Designing a minibinder against thioredoxin

The target is a thioredoxin from Alteribacillus, a member of a family of small proteins known for thiol-disulfide exchange.

Target sequence: MENETSILLFSKEENLYEEKPYYQALLHLNKQCGNEEMNIKIVSANNNDLVKYLGIKTFPSLYVMEGKNMQSVYEGEADSFNIETFLKKNIRCEKGKEMND

Starting binder, 73 residues: NPVYEIHMHEPFGFFFYEDVKKAKSKEEAKAVVESYKRGFEENKDYFKRTLSKKEFEDLKAVIDNSLKILNNQ

In silico complex, binder last:
């Protein structure tokens, strides 16, 4: 738990198609950096307890967590390049060492 | 508690159907299907963790069958 990376996409189901670039970026991240200690989860805006606990006000909103600590947030344009750039800067990628050639 | 009630619906299949429906030519439809097949295969570990066995096999079958159909037209 303490060393786990969690990537949480806070999503509004009524806007799902408009959020597609976020989902595409997450799958790309999983291909490049995925392992059993990296948890990618989709969190519905209707999950009031977690949304309220974290104070989420913008949807979609992409949170990178290390254990219980919020490390970074992306709430920008639904553009997969920008989202992937954000993820690369904020996530330590063990598999990336093999792909940096 | 509330963490376990996180929305776990995986929208990959929804995006697949929508993008195939929006394709305006056989060539575009085939490119869409090939892109989703690549994404599915590259992320099998994620889909195995996220989907039930039935959901996983159904998703795989839909994509594979769509590509087979388009290749035979």
């Amino acid at each position: 738990m303490e060393n786990e990376t969690s990537i949480l996409l806070f999503s509004k189901e009524e806007n799902l198609y408009e959020e597609k670039p976020y989902y595409q970026a997450l799958l790309h991240l999983n291909k490049q950096c995925g392992n059993e200690e990296m948890n990618i989860k989709i969190v519905s805006a209707n999950n009031n307890d977690l949304v309220k606990y974290l104070g989420i006000k913008t949807f979609p909103s992409l949170y990178v967590m290390e254990g219980k600590n919020m490390q970074s947030v992306y709430e920008g344009e639904a553009d997969s390049f920008n989202i992937e750039t954000f993820l690369k800067k904020n996530i330590r990628c063990e598999k990336g060492k093999e792909m940096n050639d | 508690n509330p963490v376990y009630e996180i929305h776990m619906h995986e929208p990959f299949g929804f995006f697949f159907y929508e993008d195939v429906k929006k394709a305006k030519s056989k060539e575009e439809a085939k490119a869409v299907v090939e892109s989703y097949k690549r994404g599915f295969e590259e992320n099998k570990d994620y889909f195995k963790r996220t989907l039930s066995k039935k959901e996983f096999e159904d998703l795989k079958a839909v994509i594979d069958n769509s590509l087979k159909i388009l290749n035979n037209q």

The site spans a helical surface of the target, including Leu16, Tyr17, Lys20, Tyr23, Leu27, Asn30 and Lys31, and a strand that includes Ile40 through Ser44. All structures and outcomes here are computed predictions, unverified by experiment. Mutations are always in the binder, and each variant is compared with the parent sequence, the best design so far.

Say we put phenylalanine in place of Ile6 and lysine in place of Glu42. Gain, loss, or no real change in binding?

Prediction: A large loss, with no reliable pose. In the parent, Ile6 rests against target Lys41 and Val43, and Glu42 forms a salt bridge with target Lys31. Lysine would set like charges together, though either mutation could be responsible.

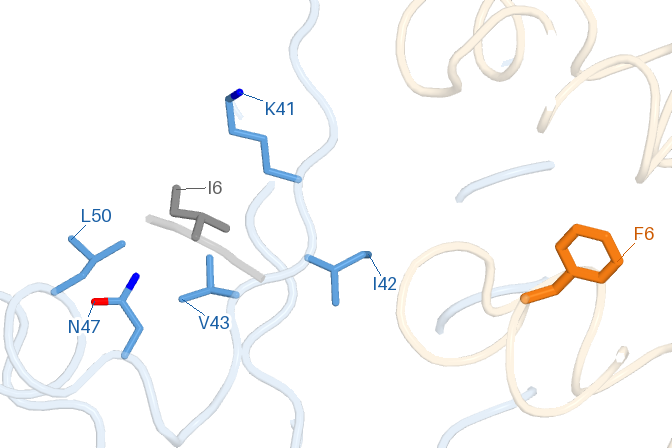
Phenylalanine in place of Ile6, overlaid on the parent's pose near target Lys41 and Val43, with the old side chain gray, the new one orange and target residues blue. Only one of the repeated predictions is pictured each time, with dashes for its possible hydrogen bonds; a bond that most other predictions lack is treated as absent in the text.

Would you keep or drop a variant with aspartate in place of Phe14 and tyrosine in place of Phe15?

Prediction: Drop it; modelled binding suffers badly and the pose is uncertain. Both phenylalanines cover target Leu16 and Tyr17, and Phe15 also reaches target Lys20 and Tyr23. A charge and a hydroxyl may be costly to bury there.

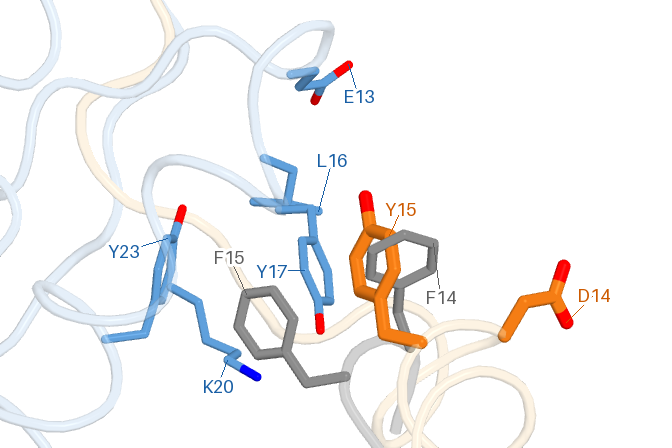
Aspartate 14 and tyrosine 15, overlaid on the parent's pose near target Leu16, Tyr17, Lys20 and Tyr23.

With methionine in place of Phe14, does the binder hold the target more tightly?

Prediction: No; binding is weaker, and the model cannot settle on a pose. Methionine is still hydrophobic, so a flat ring may suit target Leu16 and Tyr17 better than a flexible chain.

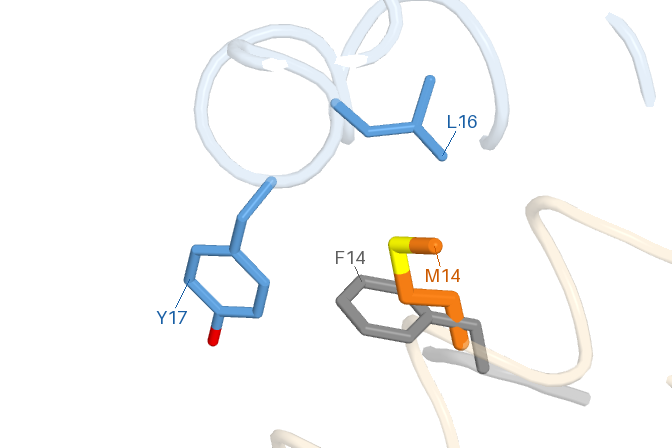
Methionine in place of Phe14, beside target Leu16 and Tyr17.

Does valine in place of His7, with aspartate in place of Phe15, weaken or strengthen binding?

Prediction: It weakens it greatly, leaving no dependable pose. His7 only grazes the target strand, so the likelier cause is trading the well-packed Phe15 ring in the first helix for a short, charged group.

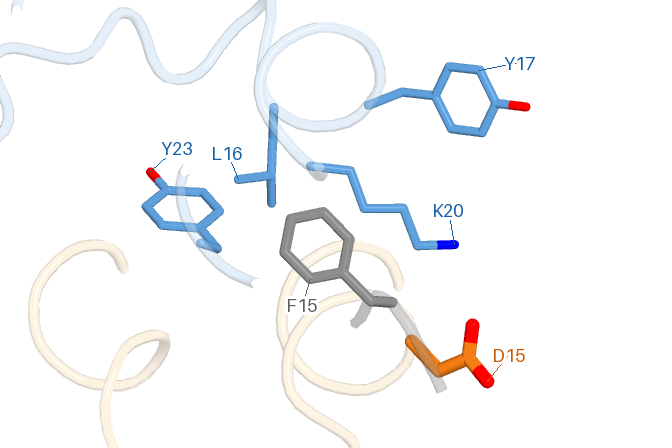
Aspartate in place of Phe15, near target Leu16, Tyr17, Lys20 and Tyr23.

Suppose we introduce histidine in place of Phe15 and arginine in place of Asp19. Gain, loss, or no real change?

Prediction: A large loss, with no trustworthy placement. Asp19 hydrogen-bonds to target Tyr17 and pairs with target Lys20, which arginine would probably repel. Histidine also offers less nonpolar surface than Phe15.

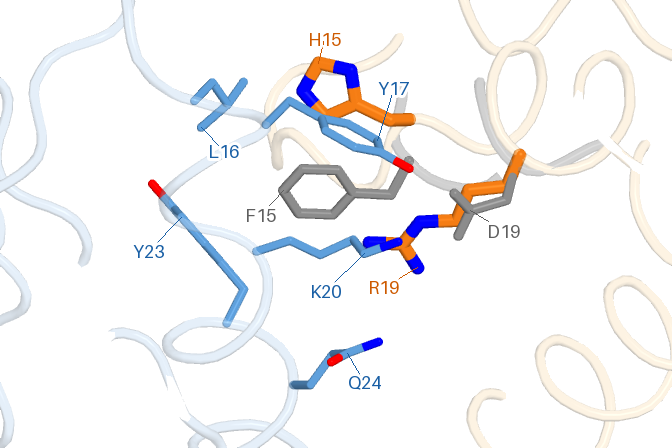
Histidine 15 and arginine 19, overlaid on the parent's pose near target Tyr17, Lys20 and Tyr23.

Would you keep or drop lysine in place of Glu10?

Prediction: Keep it; computed binding improves, and this becomes the parent sequence. Neither side chain touches the target steadily, so the effect seems indirect. The pose shifts: binder Val3 meets target Val43 and Leu50, and binder Tyr4 makes a backbone hydrogen bond with target Ser44. Binder Ile6 leaves target Lys41, and hydrogen bonds to target Asn30 and Lys31 are lost.

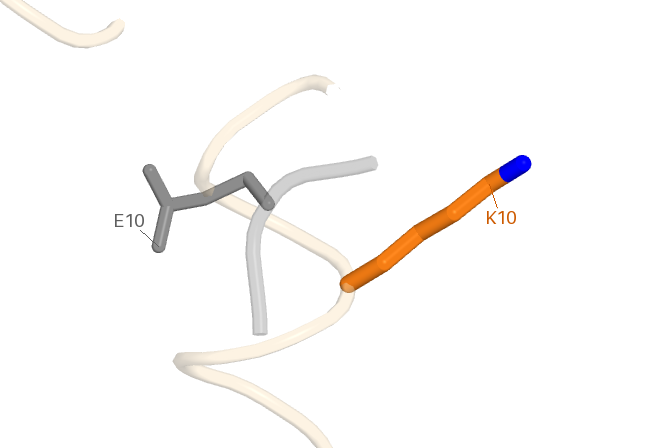
Lysine in place of Glu10, with no target residue close enough to draw.

Is binding tighter with proline in place of Tyr4 and tyrosine in place of Lys22?

Prediction: No; it is far weaker, and no pose is convincing. Proline lacks an amide hydrogen and restricts the backbone, which may disrupt pairing with target Ser44. Removing Lys22 also disturbs a hydrogen bond to target Tyr17.

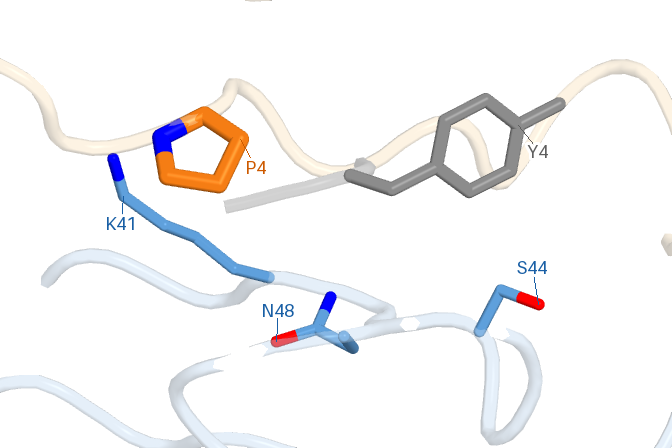
Proline in place of Tyr4, overlaid on the parent's pose near target Lys41, Ser44 and Asn48.

Does valine in place of Pro11, with aspartate in place of Phe14, weaken or strengthen binding?

Prediction: It weakens it sharply, and the pose is unresolved. Pro11 sits against target Leu16 and Tyr23, and Phe14 against target Leu16 and Tyr17. Both mutations disturb one hydrophobic patch, where aspartate seems especially ill suited.

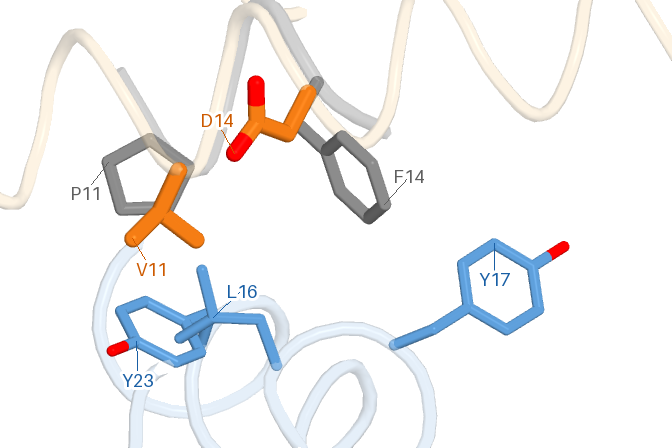
Valine 11 and aspartate 14, near target Leu16, Tyr17 and Tyr23.

Say we engineer glycine in place of Tyr4 and threonine in place of Gly39. Gain, loss, or no real change?

Prediction: A large gain, and both mutations are carried forward. Gly4 keeps the backbone bond to target Ser44, so that bond needs no side chain. Thr39, in the second helix, packs against target Leu27, where glycine made no steady contact. Binder Asn43, Asp45 and Arg49 gain hydrogen bonds to target Leu27, Asn30 and Asn35 respectively, while binder Val3 loses its contacts. Neither mutation can be credited alone.

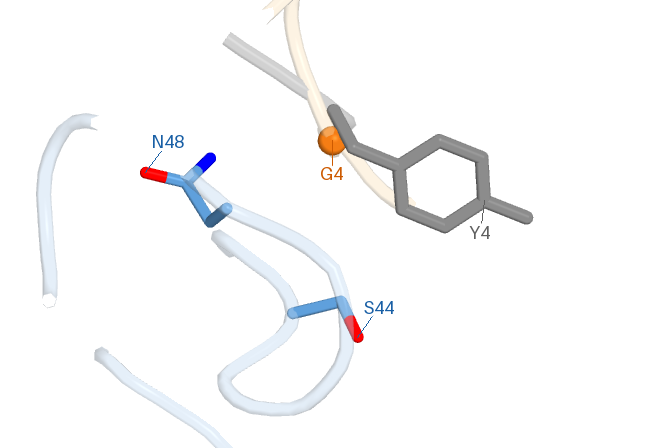
Glycine in place of Tyr4, near target Ser44 and Asn48.

Would you keep or drop glutamine in place of Asn1 together with leucine in place of Glu42?

Prediction: Drop it; expected binding falls steeply. Position 1 makes no lasting contact either way. Leu42 still lies against target Lys31 but cannot form the salt bridge, the probable cause. Binder Asp45 and Tyr46 also lose hydrogen bonds to the target.

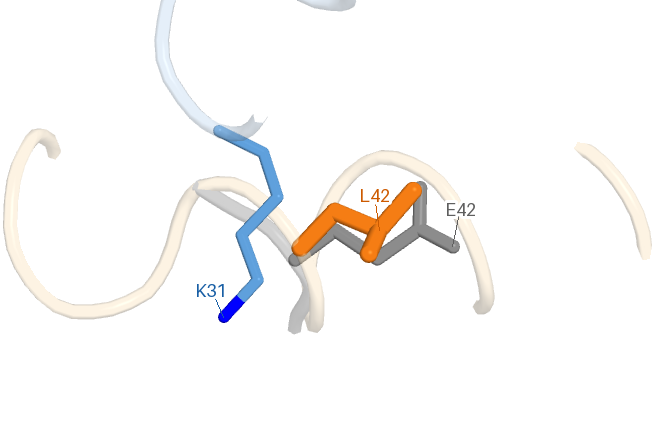
Leucine in place of Glu42, beside target Lys31.

Does tyrosine in place of Phe47 make the binder hold more tightly?

Prediction: No; binding is much weaker. Either ring only brushes target Leu27, so local contacts do not explain this. Farther away, binder Gly4 loses its bond to target Ser44 and binder Ile6 loses packing, perhaps because the added hydroxyl unsettles the binder's fold.

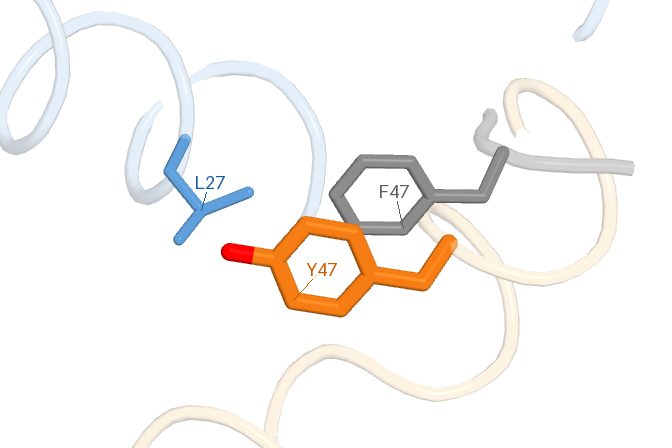
Tyrosine in place of Phe47, near target Leu27.

Does leucine in place of Gly13, with histidine in place of Phe14, weaken or strengthen binding?

Prediction: It strengthens it, giving a new parent sequence. His14 keeps a ring against target Leu16 but gives up target Tyr17, which binder Asp19 now packs against. Binder Arg49 gains contact with target Glu36. Like glycine, Leu13 makes no steady target contact, but it may stabilize the first helix. Their separate contributions are unknown.

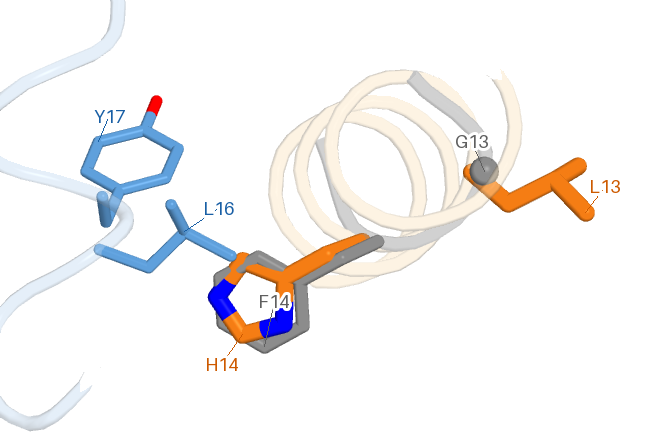
Leucine 13 and histidine 14, near target Leu16 and Tyr17.

Suppose we put glutamate in place of Pro11 and tryptophan in place of Asp19. Gain, loss, or no real change?

Prediction: A large loss, with no credible pose. Glutamate brings charge to where proline meets target Leu16 and Tyr23, and tryptophan cannot replace the salt bridge to target Lys20. Either could do the damage.

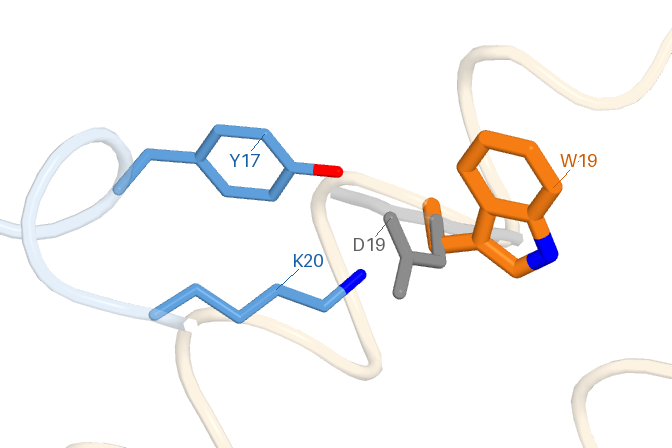
Tryptophan in place of Asp19, overlaid on the parent's pose near target Tyr17 and Lys20.

Would you keep or drop tyrosine in place of His14 together with aspartate in place of Phe15?

Prediction: Drop it; modelled binding suffers greatly and the placement is uncertain. Tyrosine preserves a ring where His14 meets target Leu16, so suspicion falls mainly on losing the broad packing of Phe15 again.

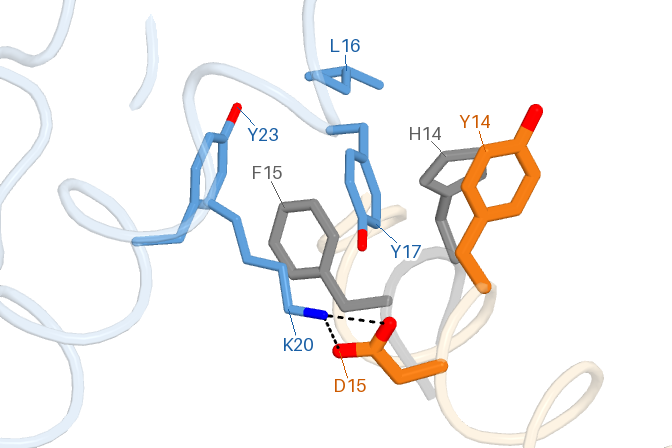
Tyrosine 14 and aspartate 15, near target Leu16, Tyr17, Lys20 and Tyr23.

Is binding tighter with isoleucine in place of Glu42?

Prediction: No; it is far weaker. Isoleucine only skims target Leu27 and Lys31, the salt bridge disappears, and binder Asp45 loses its bond to target Asn30. As a lone mutation, this supports the inference that target Lys31 needs an acidic partner.

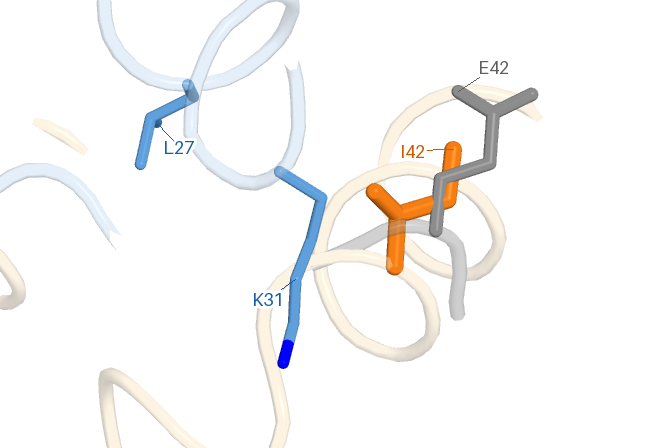
Isoleucine in place of Glu42, near target Leu27 and Lys31.

Does tryptophan in place of Phe15, with isoleucine in place of Glu18, weaken or strengthen binding?

Prediction: It weakens it greatly. Trp15 still packs on target Tyr17, Lys20 and Tyr23, but trades packing on target Leu16 for a hydrogen bond to its backbone. Ile18 touches target Tyr17 as glutamate did. Binder Glu5, Asp19 and Thr39 lose packing, so the larger ring may be nudging the binder out of position.

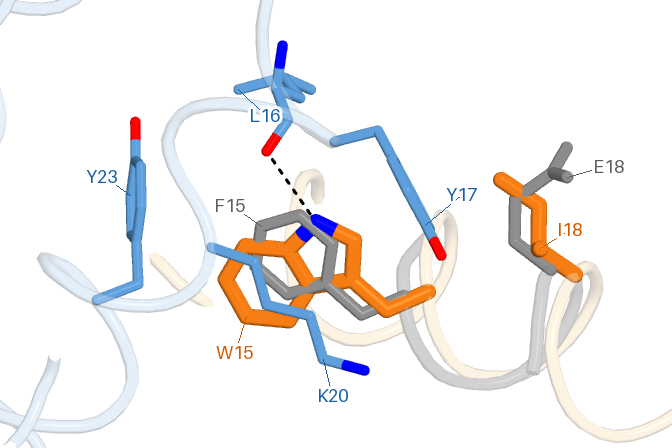
Tryptophan 15 and isoleucine 18, near target Leu16, Tyr17, Lys20 and Tyr23.

Say we engineer tryptophan in place of both Gly4 and Ile6. Gain, loss, or no real change?

Prediction: A large loss. Trp4 packs against target Leu8, Lys41, Val43 and Leu50 but loses the backbone bond to target Ser44. Trp6 keeps isoleucine's contacts, including a backbone bond to target Ile42, while binder Glu5 and Met8 lose packing on the strand. Added bulk apparently cannot make up for poorer strand pairing.

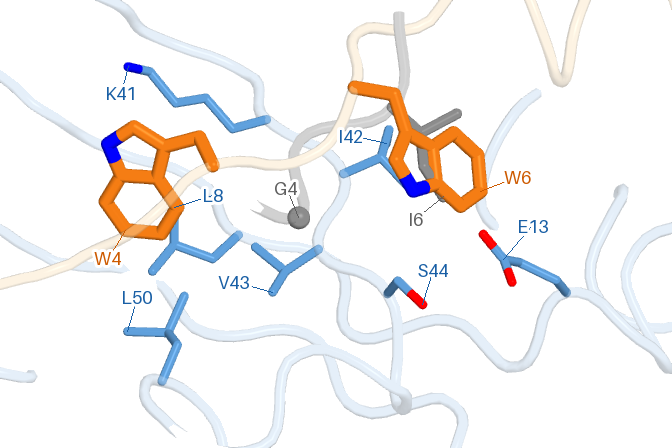
Tryptophans 4 and 6, near target Leu8, Lys41, Ile42, Val43, Ser44 and Leu50.

On the current parent, would you keep or drop phenylalanine in place of Ile6 together with lysine in place of Glu42?

Prediction: Drop it; expected binding is far worse. Phe6 preserves isoleucine's contacts with target Glu13, Ile42 and Ser44, but Lys42 hardly touches target Lys31, and binder Asp45 loses its bond to target Asn30. The missing salt bridge is again the likelier cause.

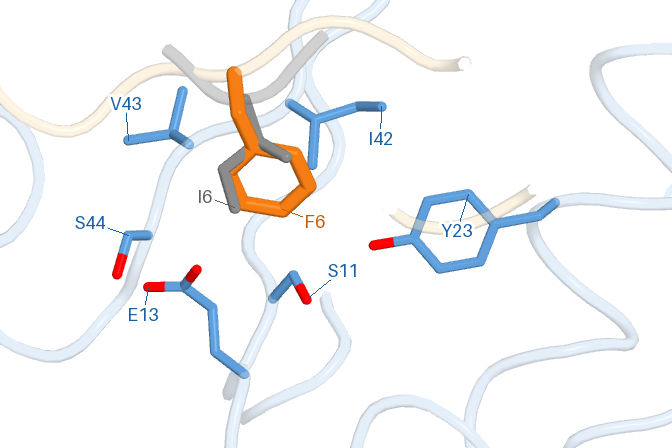
Phenylalanine in place of Ile6, near target Glu13, Ile42 and Ser44.

The best design overall carries glycine in place of Tyr4, lysine in place of Glu10, leucine in place of Gly13, histidine in place of Phe14 and threonine in place of Gly39. It is predicted to bind far better than the starting binder, with a confidently modelled interface.

Final sequence: NPVGEIHMHKPFLHFFYEDVKKAKSKEEAKAVVESYKRTFEENKDYFKRTLSKKEFEDLKAVIDNSLKILNNQ

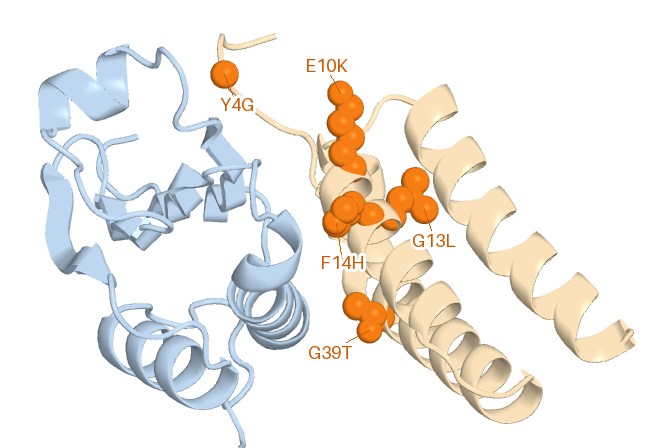
The final complex, with the target pale blue, the binder pale orange and side chains that differ from the start as orange spheres.

The predictions favor a binder that covers the hydrophobic surface of target Leu16, Tyr17, Tyr23 and Leu27, using Pro11, Phe15 and a ring at position 14 in the first helix, with Met8, Phe12, Thr39 and Tyr46 reaching target Leu27. They favor acids at binder positions 19 and 42, facing target Lys20 and Lys31, and hydrogen-bonding side chains at positions 43, 45 and 49 around target Asn30. The binder's opening loop should pair its backbone with target Ile42 and Ser44, as Ile6 and Gly4 do.

The predictions argue against acids at binder positions 11, 14 and 15, losing the acid at 19 or 42, proline or tryptophan at 4, and any tested replacement for Phe15, although most of this evidence comes from paired mutations. Methionine at 14 and tyrosine at 47 are each disfavored on their own.